The surface covered by this antibody Fv was a patch of β-strands and adjoining loops on a cupin domain-containing protein from Betaproteobacteria.

Target sequence: MGGPDYSPVFGGCVEGDRMMVAVMRAPAGKFADLHSHPNEQWIYILEGRLEFHIEDQVQILGPGAVIYIPAEKLHKAGALPDSDCVFFTCKDAASGLHGTKHPE

Starting design: VH: EVQLQQSGAELVRPGALVKLSCKASGFTFTGYSFHWVKQRPEQGLEWIGRINPLIGLTIYDPKFQGKASITADTSSNTAYLQLSSLTSEDTAVYYCAREENGSPYGALDYWGQGTSVTVSS VL: DIQMTQSPASLSVSVGETVTITCRASENIYNILAWYQQKQGKSPQLLVYAASNLADGVPSRFSGSGSGTQYSLKINSLQSEDFGNYYCQHDFSGNRLTFGGGTKLEIK

Computed backbone of the complex, before any changes:
């Protein structure tokens, strides 16, 4: 599975009736553009470190972090330059896989 | 009080298998990942691998693939290191150490007392 | 793979002196570096994390500094309890921890 044009992440996705889950790889040093989507999204970091931006806050989070992205909230994230970030993520299936890129 | 209590010294023969334990207390077990570190006599520190017991994810240094098996039991708050096919090169002190999940720093903020393993013929 | 080169390997000094131990990475490690002290017959103990932050309970005579590929641990006004081994450590993306080779600090 490849990401949309606002995100360089890639990985495998499995879609159930109500939920979709994925294990994704964010390439080192690459950032997704600022975007939003109707889904709530949960992220659990398995490997590497993620620089995460939401609601004017910036955090760097490492393996074992739980990240919650509320529905329709603008966010962007990228792996630190030293390595890829591997993470598990889930969203509801009804709103689709991809969000809406925000013009910066 | 944070504690990582490791199992007692082992004297074993070549080719045998040993399972070391590291019992945690004084903190939430699943809030941390547990690392194993080898130190041969008069030598430096050598990372073996880690486990995140919340999800069961293990990661090993490639050097220890096939040698080490790391597990955890959340019901007893215990991490384990199993070493197989022991040789004299496995004679060392083995430490467990914890790392807070989610931390951006990768630091091991508390270490167990170590378990001495001696492999002799 | 990131190589960590720690120097010196050993150092013989007197109480009251100031000591600097260095750790050099083969590439930028973005301050993801820790320092540990291991006294004879004991387990390692965290001294510094994130290159410059002192761990709880560590005396202020210890300090960490550096950026990029070059990092240092400094011990001001060395005390008798400071003798032992010191290790730097980097965490490559949470999937490979690398220790420096160690520095043995001995009393002169």
């Amino acid at each position: 599975m490849g990401g949309p044009d606002y995100s360089p992440v890639f990985g495998g996705c499995v879609e159930g009736d109500r939920m979709m889950v994925a294990v994704m790889r964010a390439p080192a040093g690459k950032f997704a553009d600022l975007h939003s989507h109707p889904n709530e999204q949960w992220i659990y970091i398995l490997e590497g470190r993620l620089e995460f931006h939401i609601e004017d806050q910036v955090q760097i989070l490492g393996p074992g972090a739980v990240i919650y992205i509320p529905a329709e909230k603008l966010h962007k994230a990228g792996a630190l330059p030293d390595s890829d970030c591997v993470f598990f993520t889930c969203k509801d299936a009804a709103s689709g896989l991809h969000g809406t890129k925000h013009p910066e | 009080e944070v504690q990582l209590q490791q199992s007692g010294a082992e004297l074993v023969r070549p080719g045998a298998l040993v399972k070391l334990s590291c019992k945690a207390s004084g903190f939430t077990f699943t809030g941390y990942s547990f690392h194993w570190v080898k130190q041969r006599p008069e030598q430096g520190l050598e990372w073996i691998g880690r486990i995140n017991p919340l999800i069961g994810l293990t990661i090993y240094d490639p050097k220890f693939q096939g040698k080490a098996s790391i597990t955890a039991d959340t019901s007893s708050n215990t991490a384990y290191l199993q070493l197989s096919s022991l040789t004299s090169e496995d004679t060392a002190v083995y430490y467990c150490a914890r790392e807070e999940n989610g931390s951006p720093y990768g630091a091991l903020d508390y270490w167990g007392q170590g378990t001495s393993v001696t492999v002799s013929s | 793979d990131i190589q960590m080169t720690q120097s010196p390997a050993s150092l013989s000094v007197s109480v009251g002196e100031t000591v600097t131990i260095t750790c050099r990475a083969s590439e930028n490690i973005y301050n993801i570096l820790a320092w540990y002290q291991q006294k004879q017959g004991k387990s390692p103990q965290l001294l510094v994390y994130a290159a410059s932050n002192l761990a709880d309970g560590v005396p202020s005579r210890f300090s960490g500094s550096g950026s990029g590929t070059q990092y240092s641990l400094k011990i001001n006004s060395l005390q008798s309890e400071d003798f032992g081994n010191y290790y730097c450590q980097h965490d490559f993306s949470g999937n490979r921890l690398t220790f420096g080779g160690g520095t043995k600090l001995e009393i002169k």

The strands contributed Tyr44, Leu46, Glu47 and the stretch from Ile60 to Ala65, while the loops supplied Gly48, Arg49 and Leu80 to Ser83. Target residues carry no prefix here. Binder residues are marked H: or L: for the heavy or light chain and are numbered sequentially along each. Structures and outcomes alike were computed, not measured, with each effect judged by comparing predicted interfaces. Every step was made on the best design so far, called the baseline. The first baseline was the starting design, which could not be placed reliably on the target.

Step 1 combined H:P104Q in CDR-H3 with L:Y30W in CDR-L1, and computed binding went down. Neither the starting design nor the variant had a dependable position on the target, so there were no contacts to explain the difference. Both substitutions were dropped.

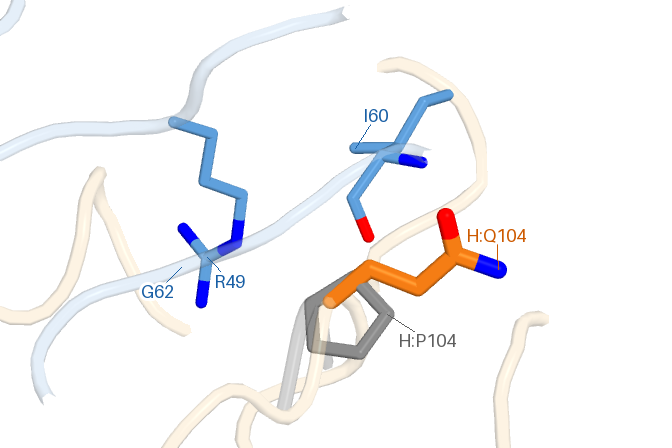
H:P104Q near Arg49, Ile60 and Gly62, with the old side chain in gray, the new one in orange and target residues in blue. Here and below, any dashes link polar atoms that lie close in one sampled model; the text counts only contacts that most of the models share.

Step 2 made the single substitution L:I32W in CDR-L1, and predicted binding was greatly improved. The Fv now took up a well-defined position, with L:Trp32 lying against Arg49. A broad indole ring suits the flat, charged end of an arginine in a way that isoleucine cannot, and it probably supplied a missing anchor. This design became the baseline.

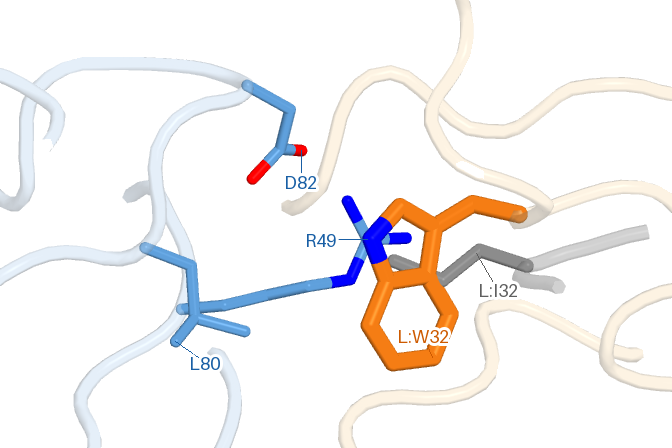
L:I32W with target residues Arg49, Leu80 and Asp82.

Step 3, H:I55L in CDR-H2 with H:P104E, was strongly disfavored by the calculation. In the baseline, H:Ile55 rested on Tyr44, while H:Pro104 sat against Arg49 and Ile60 and hydrogen-bonded to Arg49 through its backbone. The variant had no reliable placement. A glutamate might seem a natural partner for Arg49, but it would also have brought charge beside the nonpolar Ile60, a possible reason for the loss.

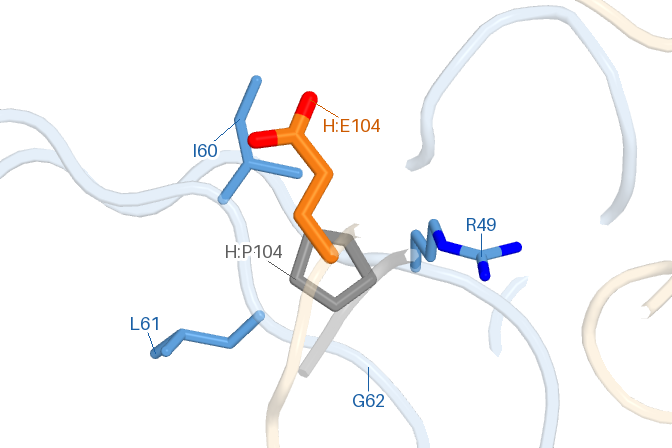
H:P104E beside Arg49, Ile60, Leu61 and Gly62.

Step 4 paired H:G102R with H:P104T, and computed binding fell sharply. The backbone of H:Gly102 had been hydrogen-bonded to the target backbone at Gly62 and Pro63. Such a close approach of two main chains may leave little room for arginine, although the replacement of proline could also have contributed. The complex lost its defined arrangement, and the baseline stood.

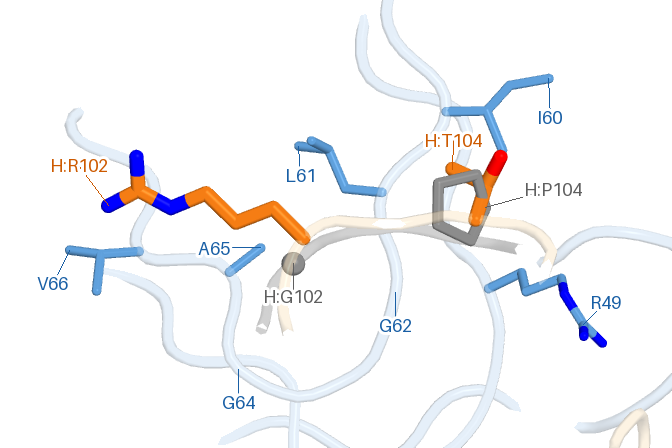
H:G102R and H:P104T laid onto the earlier design's pose, near Arg49, Ile60 to Gly62 and Gly64 to Val66.

In step 5, L:Y30R and L:G94Y were predicted to destabilize the complex severely. L:Tyr30 had lain against Pro81 and Asp82, and L:Gly94 in CDR-L3 had only grazed Glu47 and Pro63. Afterwards the Fv could not be positioned with confidence. Either removing a ring from the first site or crowding one into the second could have been responsible.

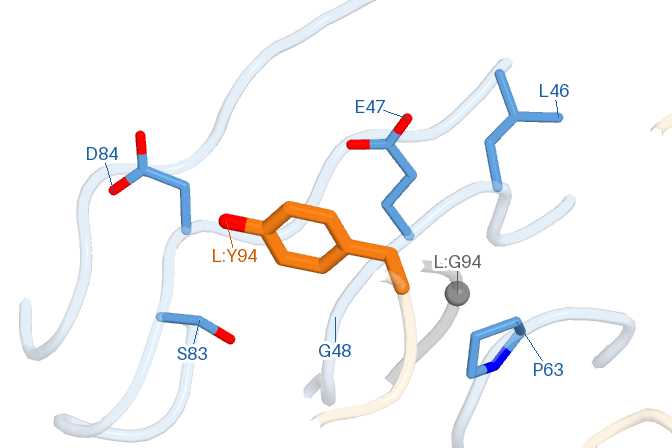
L:G94Y among Leu46, Glu47, Gly48, Pro63 and Ser83.

Step 6 tried H:P104A with L:F92Y, which left predicted binding essentially unchanged. H:Ala104 kept the backbone hydrogen bond and the contacts with Arg49 and Ile60, and also reached Leu61. L:Phe92 had brushed Asp82, whereas L:Tyr92 made no lasting contact; nearby, L:Trp32 gained a contact with Ile60. The proline ring therefore seemed dispensable when another small, nonpolar residue took its place. With no clear gain, the pair was not kept.

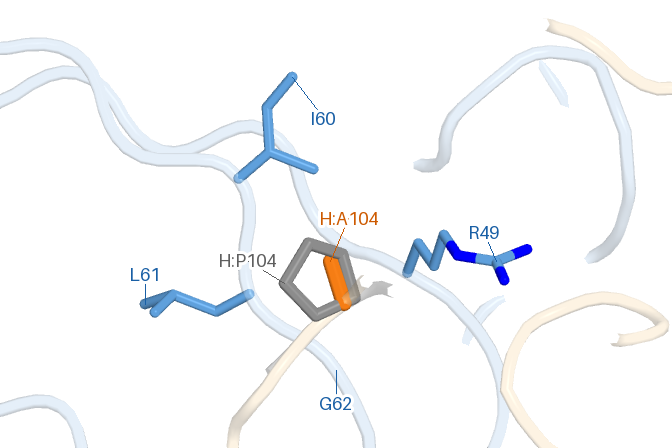
H:P104A with Arg49, Ile60, Leu61 and Gly62.

Step 7 introduced H:Y105H and L:Y30S, a pair predicted to be harmful. H:His105 lost the tyrosine's faint contact with Arg49. L:Ser30 still met Asp82 but no longer covered Pro81, and a new hydrogen bond from L:Trp32 to Asp82 was apparently too little compensation. Aromatic rings stack well on proline, so uncovering Pro81 was a plausible cost, though the two substitutions were not separated.

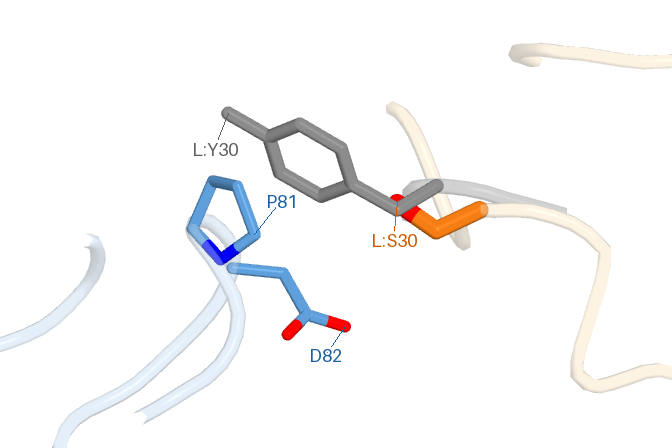
L:Y30S next to Pro81 and Asp82.

Step 8 placed two lysines in CDR-L3, L:F92K and L:S93K, and computed binding went up. L:Lys92 settled against Ser83, where phenylalanine had only skimmed Asp82. L:Lys93 retained the serine's contacts with Gly48, Arg49 and Pro63 but lost its backbone hydrogen bond to Gly48, and L:Trp32 picked up Ile60. Positive charge may have suited the neighborhood of the acidic Asp82, although no salt bridge appeared. Both lysines entered the baseline.

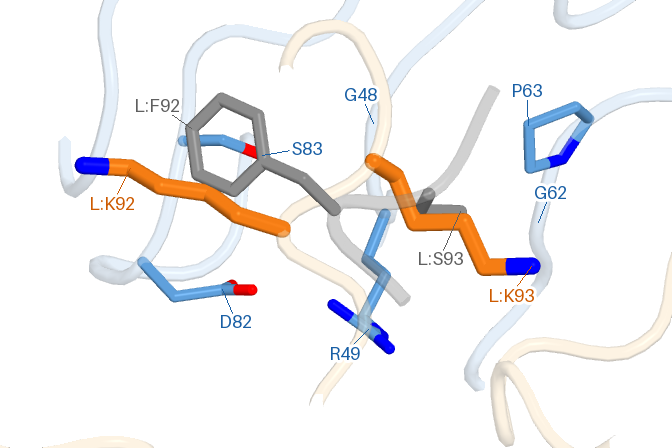
L:F92K and L:S93K with Gly48, Arg49, Pro63, Asp82 and Ser83.

Step 9 brought H:E99I together with L:K93G, and the calculation favored the result. L:Gly93 gave up the lysine's packing but restored the main-chain hydrogen bond with Gly48. Elsewhere, H:Arg50 gained a hydrogen bond to the Leu46 backbone, H:Ile59 came against Glu47, and L:Asn95 hydrogen-bonded to that same glutamate. Removing the long side chain may have let the binder settle closer to this strand. Neither H:Glu99 nor H:Ile99 made a steady contact with the target, but an indirect effect on CDR-H3 remained possible. Both substitutions were carried forward.

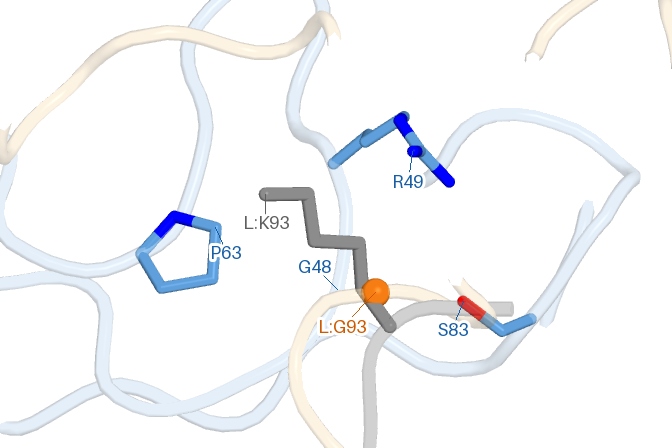
L:K93G beside Gly48, Arg49, Pro63 and Ser83.

In step 10, H:N52E and L:N95R were predicted to be harmless but of no clear benefit. H:Glu52 preserved the asparagine's hydrogen bond to Tyr44 and added some packing there. L:Arg95 replaced the hydrogen bond to Glu47 with a salt bridge. Charged groups must shed water to pair up, which may have offset the extra contacts, and the baseline was retained.

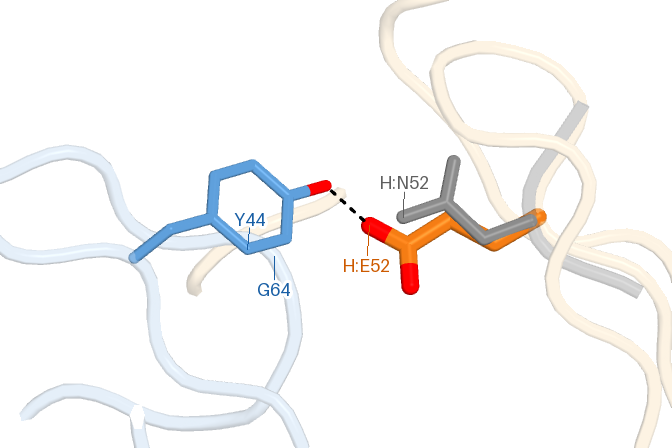
H:N52E near Tyr44 and Gly64.

Step 11 tested H:I59K alone, and computed binding stayed about level. Lysine lay along Glu47 as isoleucine had and also formed a salt bridge with it, while L:Lys92 lost its contact with Ser83. The gain and loss may have cancelled, or the ion pair may simply have been worth little. The substitution was not adopted.

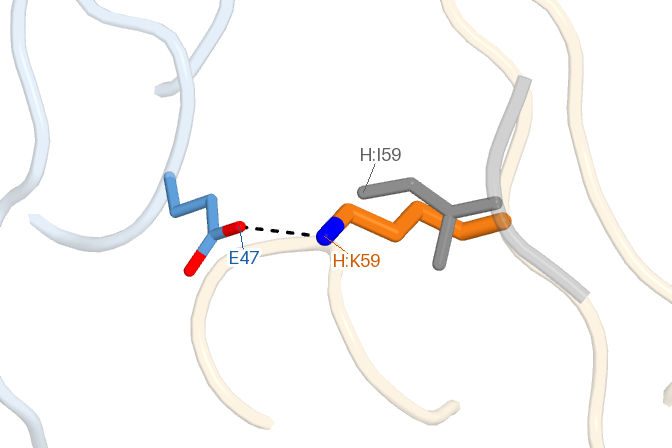
H:I59K and target residue Glu47.

Step 12 took L:N95R by itself, and the calculation showed no real preference. Arginine again exchanged the asparagine's hydrogen bond for a salt bridge with Glu47, this time packing against it too. However, it also came near the target's Arg25, whose positive charge could have blunted the benefit. L:Asn95 stayed in the baseline.

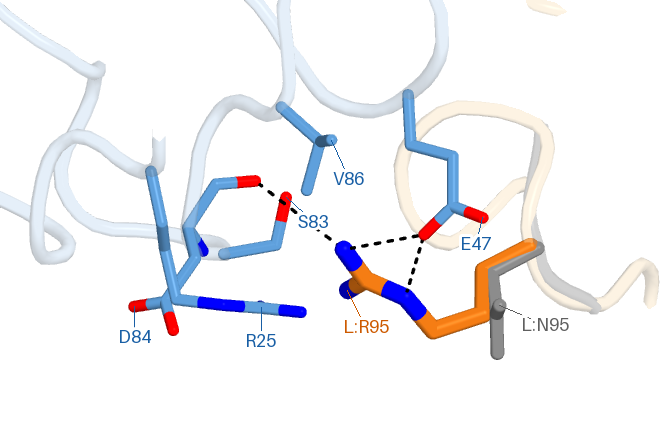
L:N95R with Arg25, Glu47, Ser83, Asp84 and Val86.

With H:L54K and H:Y105D in step 13, predicted binding was greatly reduced. H:Leu54 had pressed against Tyr44 and H:Tyr105 had lightly touched Arg49, but neither charged replacement held a contact. The Fv shifted on the target, separating H:Pro104 from Leu61 and L:Lys92 from Ser83. Losing the nonpolar cover on Tyr44 was a likely contributor, though the aspartate may have shared the blame.

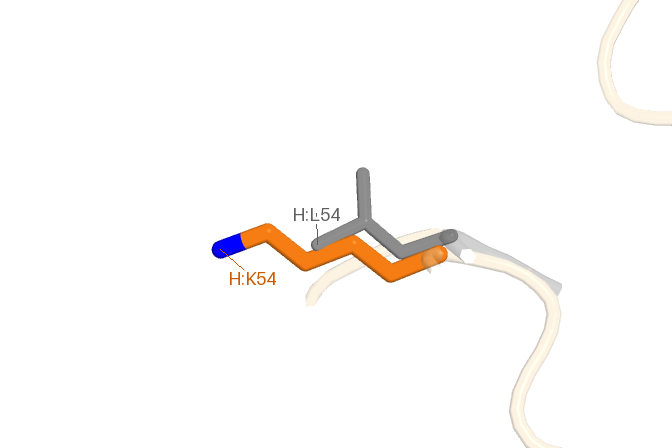
H:L54K with the old binder laid onto the new pose and no target residue close enough to be drawn.

Step 14 combined H:I55L with H:G106W and was predicted to destabilize the complex. Leucine maintained the isoleucine's contact with Tyr44, and H:Trp106 reached Pro63, whereas glycine had only just met Arg49. The losses lay elsewhere: H:Arg50 let go of the Leu46 backbone, H:Ile59 left Glu47, and H:Pro104 stopped packing against Arg49. The bulky ring may have won its own contact by displacing established ones.

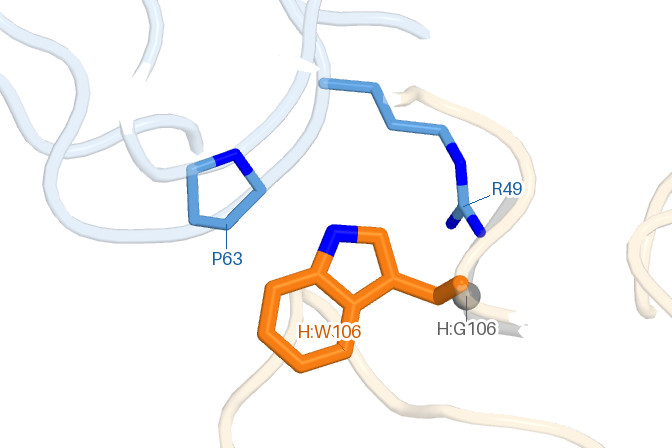
H:G106W with Arg49 and Pro63.

Step 15 made H:G102D and H:P104R, and computed binding dropped steeply. No trustworthy placement remained in which to find the glycine's backbone bonds to Gly62 and Pro63 or the proline's fit against Arg49, Ile60 and Leu61. As in step 4, a closely fitted stretch of CDR-H3 had been given more bulk. The new arginine may also have been repelled by Arg49.

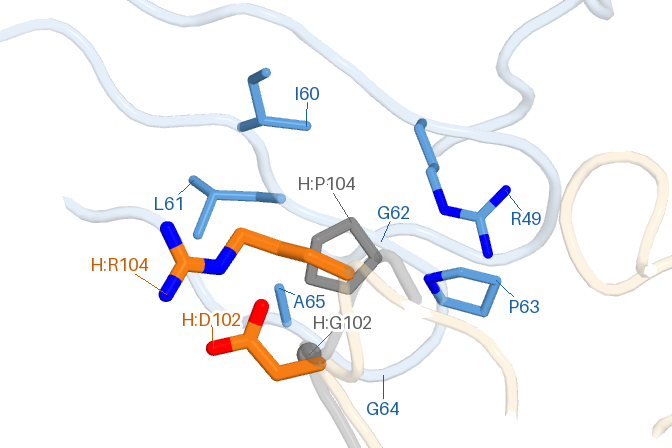
H:G102D and H:P104R beside Arg49 and the stretch from Ile60 to Ala65.

Step 16, the lone substitution H:P104L, was predicted to be very harmful. Leucine kept the backbone hydrogen bond to Arg49 but packed only against Ile60, losing the proline's fit with Arg49 and Leu61. L:Trp32 also came away from Ile60 and Leu80, and a new salt bridge between L:Asp91 and Arg49 did not make up for these changes. Since alanine had been tolerated, the result suggested that this site needed a small side chain, and that being nonpolar was not enough.

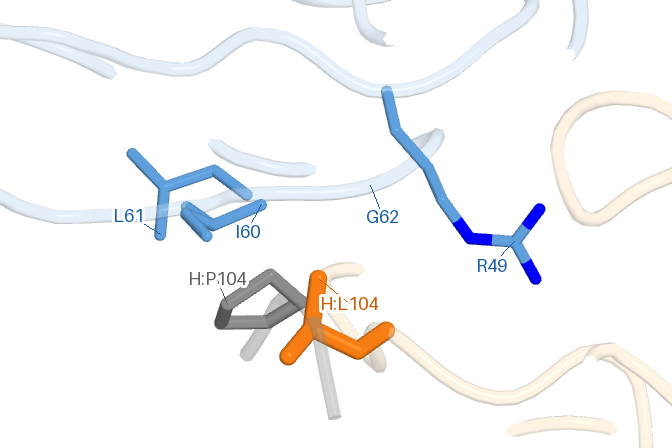
H:P104L among Arg49, Ile60, Leu61 and Gly62.

Step 17 joined H:Y105S to L:W32F, and the calculation disfavored the pair. L:Phe32 still touched Arg49, Leu80 and Asp82 but fell short of Ile60, while H:Ser105 lost the tyrosine's slight contact with Arg49. H:Pro104 no longer packed against Arg49 or Leu61, and L:Asn95 lost its bond to Glu47. In exchange, L:Asp91 formed a salt bridge with Arg49 and the L:Gly93 backbone bonded to Asp82. The smaller ring probably filled the site less well, although H:Tyr105 might also have been supporting the shape of its loop.

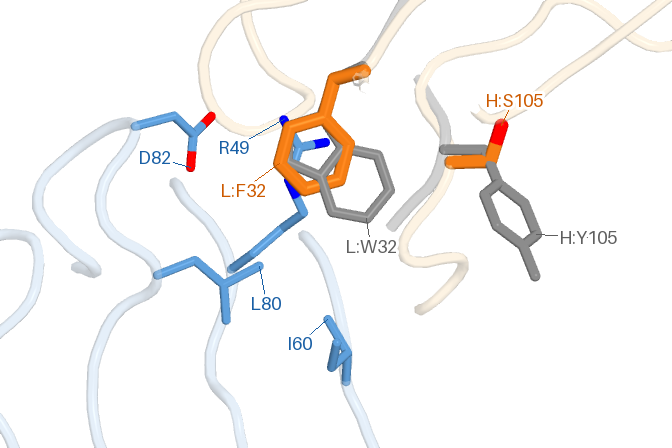
L:W32F and H:Y105S with Arg49, Ile60, Leu80 and Asp82.

The best design overall was the baseline established in step 9. It differed from the start by H:E99I, L:I32W, L:F92K and L:S93G, had a confidently modelled interface, and was predicted to bind far better.

Final design: VH: EVQLQQSGAELVRPGALVKLSCKASGFTFTGYSFHWVKQRPEQGLEWIGRINPLIGLTIYDPKFQGKASITADTSSNTAYLQLSSLTSEDTAVYYCARIENGSPYGALDYWGQGTSVTVSS VL: DIQMTQSPASLSVSVGETVTITCRASENIYNWLAWYQQKQGKSPQLLVYAASNLADGVPSRFSGSGSGTQYSLKINSLQSEDFGNYYCQHDKGGNRLTFGGGTKLEIK

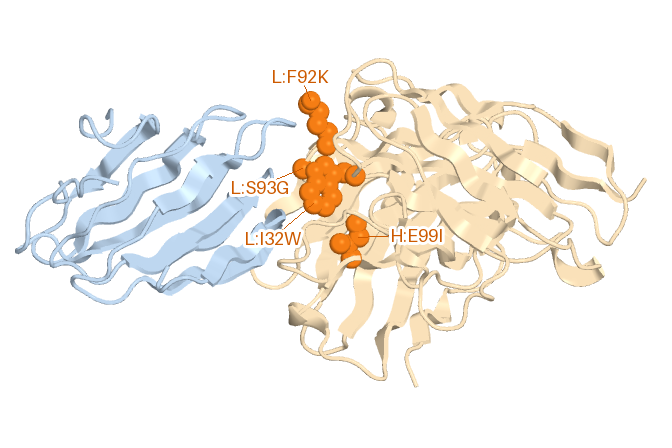
The whole final complex, with the target in pale blue, the binder in pale orange and the side chains that differ from the start as orange spheres.

Taken together, the predictions favored a binder that met Arg49 and Ile60 with one large side chain and one small one. The large one was L:Trp32, which also spanned Leu80 and Asp82 and came from the only substitution to give a large gain on its own. The small one was H:Pro104, for which alanine was a tolerable stand-in. Around them, the preferred design used glycine where backbone met backbone, with H:Gly102 at Gly62 and Pro63 and L:Gly93 at Gly48. H:Asn101 lay against Gly64, and the L:Asp91 backbone bonded to Arg49.

Farther out, where the evidence came mostly from paired substitutions, the calculations preferred nonpolar H:Leu54 and H:Ile55 against Tyr44, along with a hydrogen-bonding partner such as H:Asn52. They also favored the ring of L:Tyr30 over Pro81, and L:Lys92 beside Ser83 and the Asp82 backbone. H:Arg50 held the Leu46 backbone, while the neutral H:Ile59 and L:Asn95 served Glu47 about as well as salt bridges did.

The clearest thing to avoid was a larger side chain in place of H:Pro104. The predictions also weighed against designs that added bulk at H:Gly102, H:Gly106 or L:Gly94, put charge at H:Leu54, shrank L:Trp32, or replaced L:Tyr30 or H:Tyr105. On this surface they favored close fit and backbone hydrogen bonds over additional charge pairs.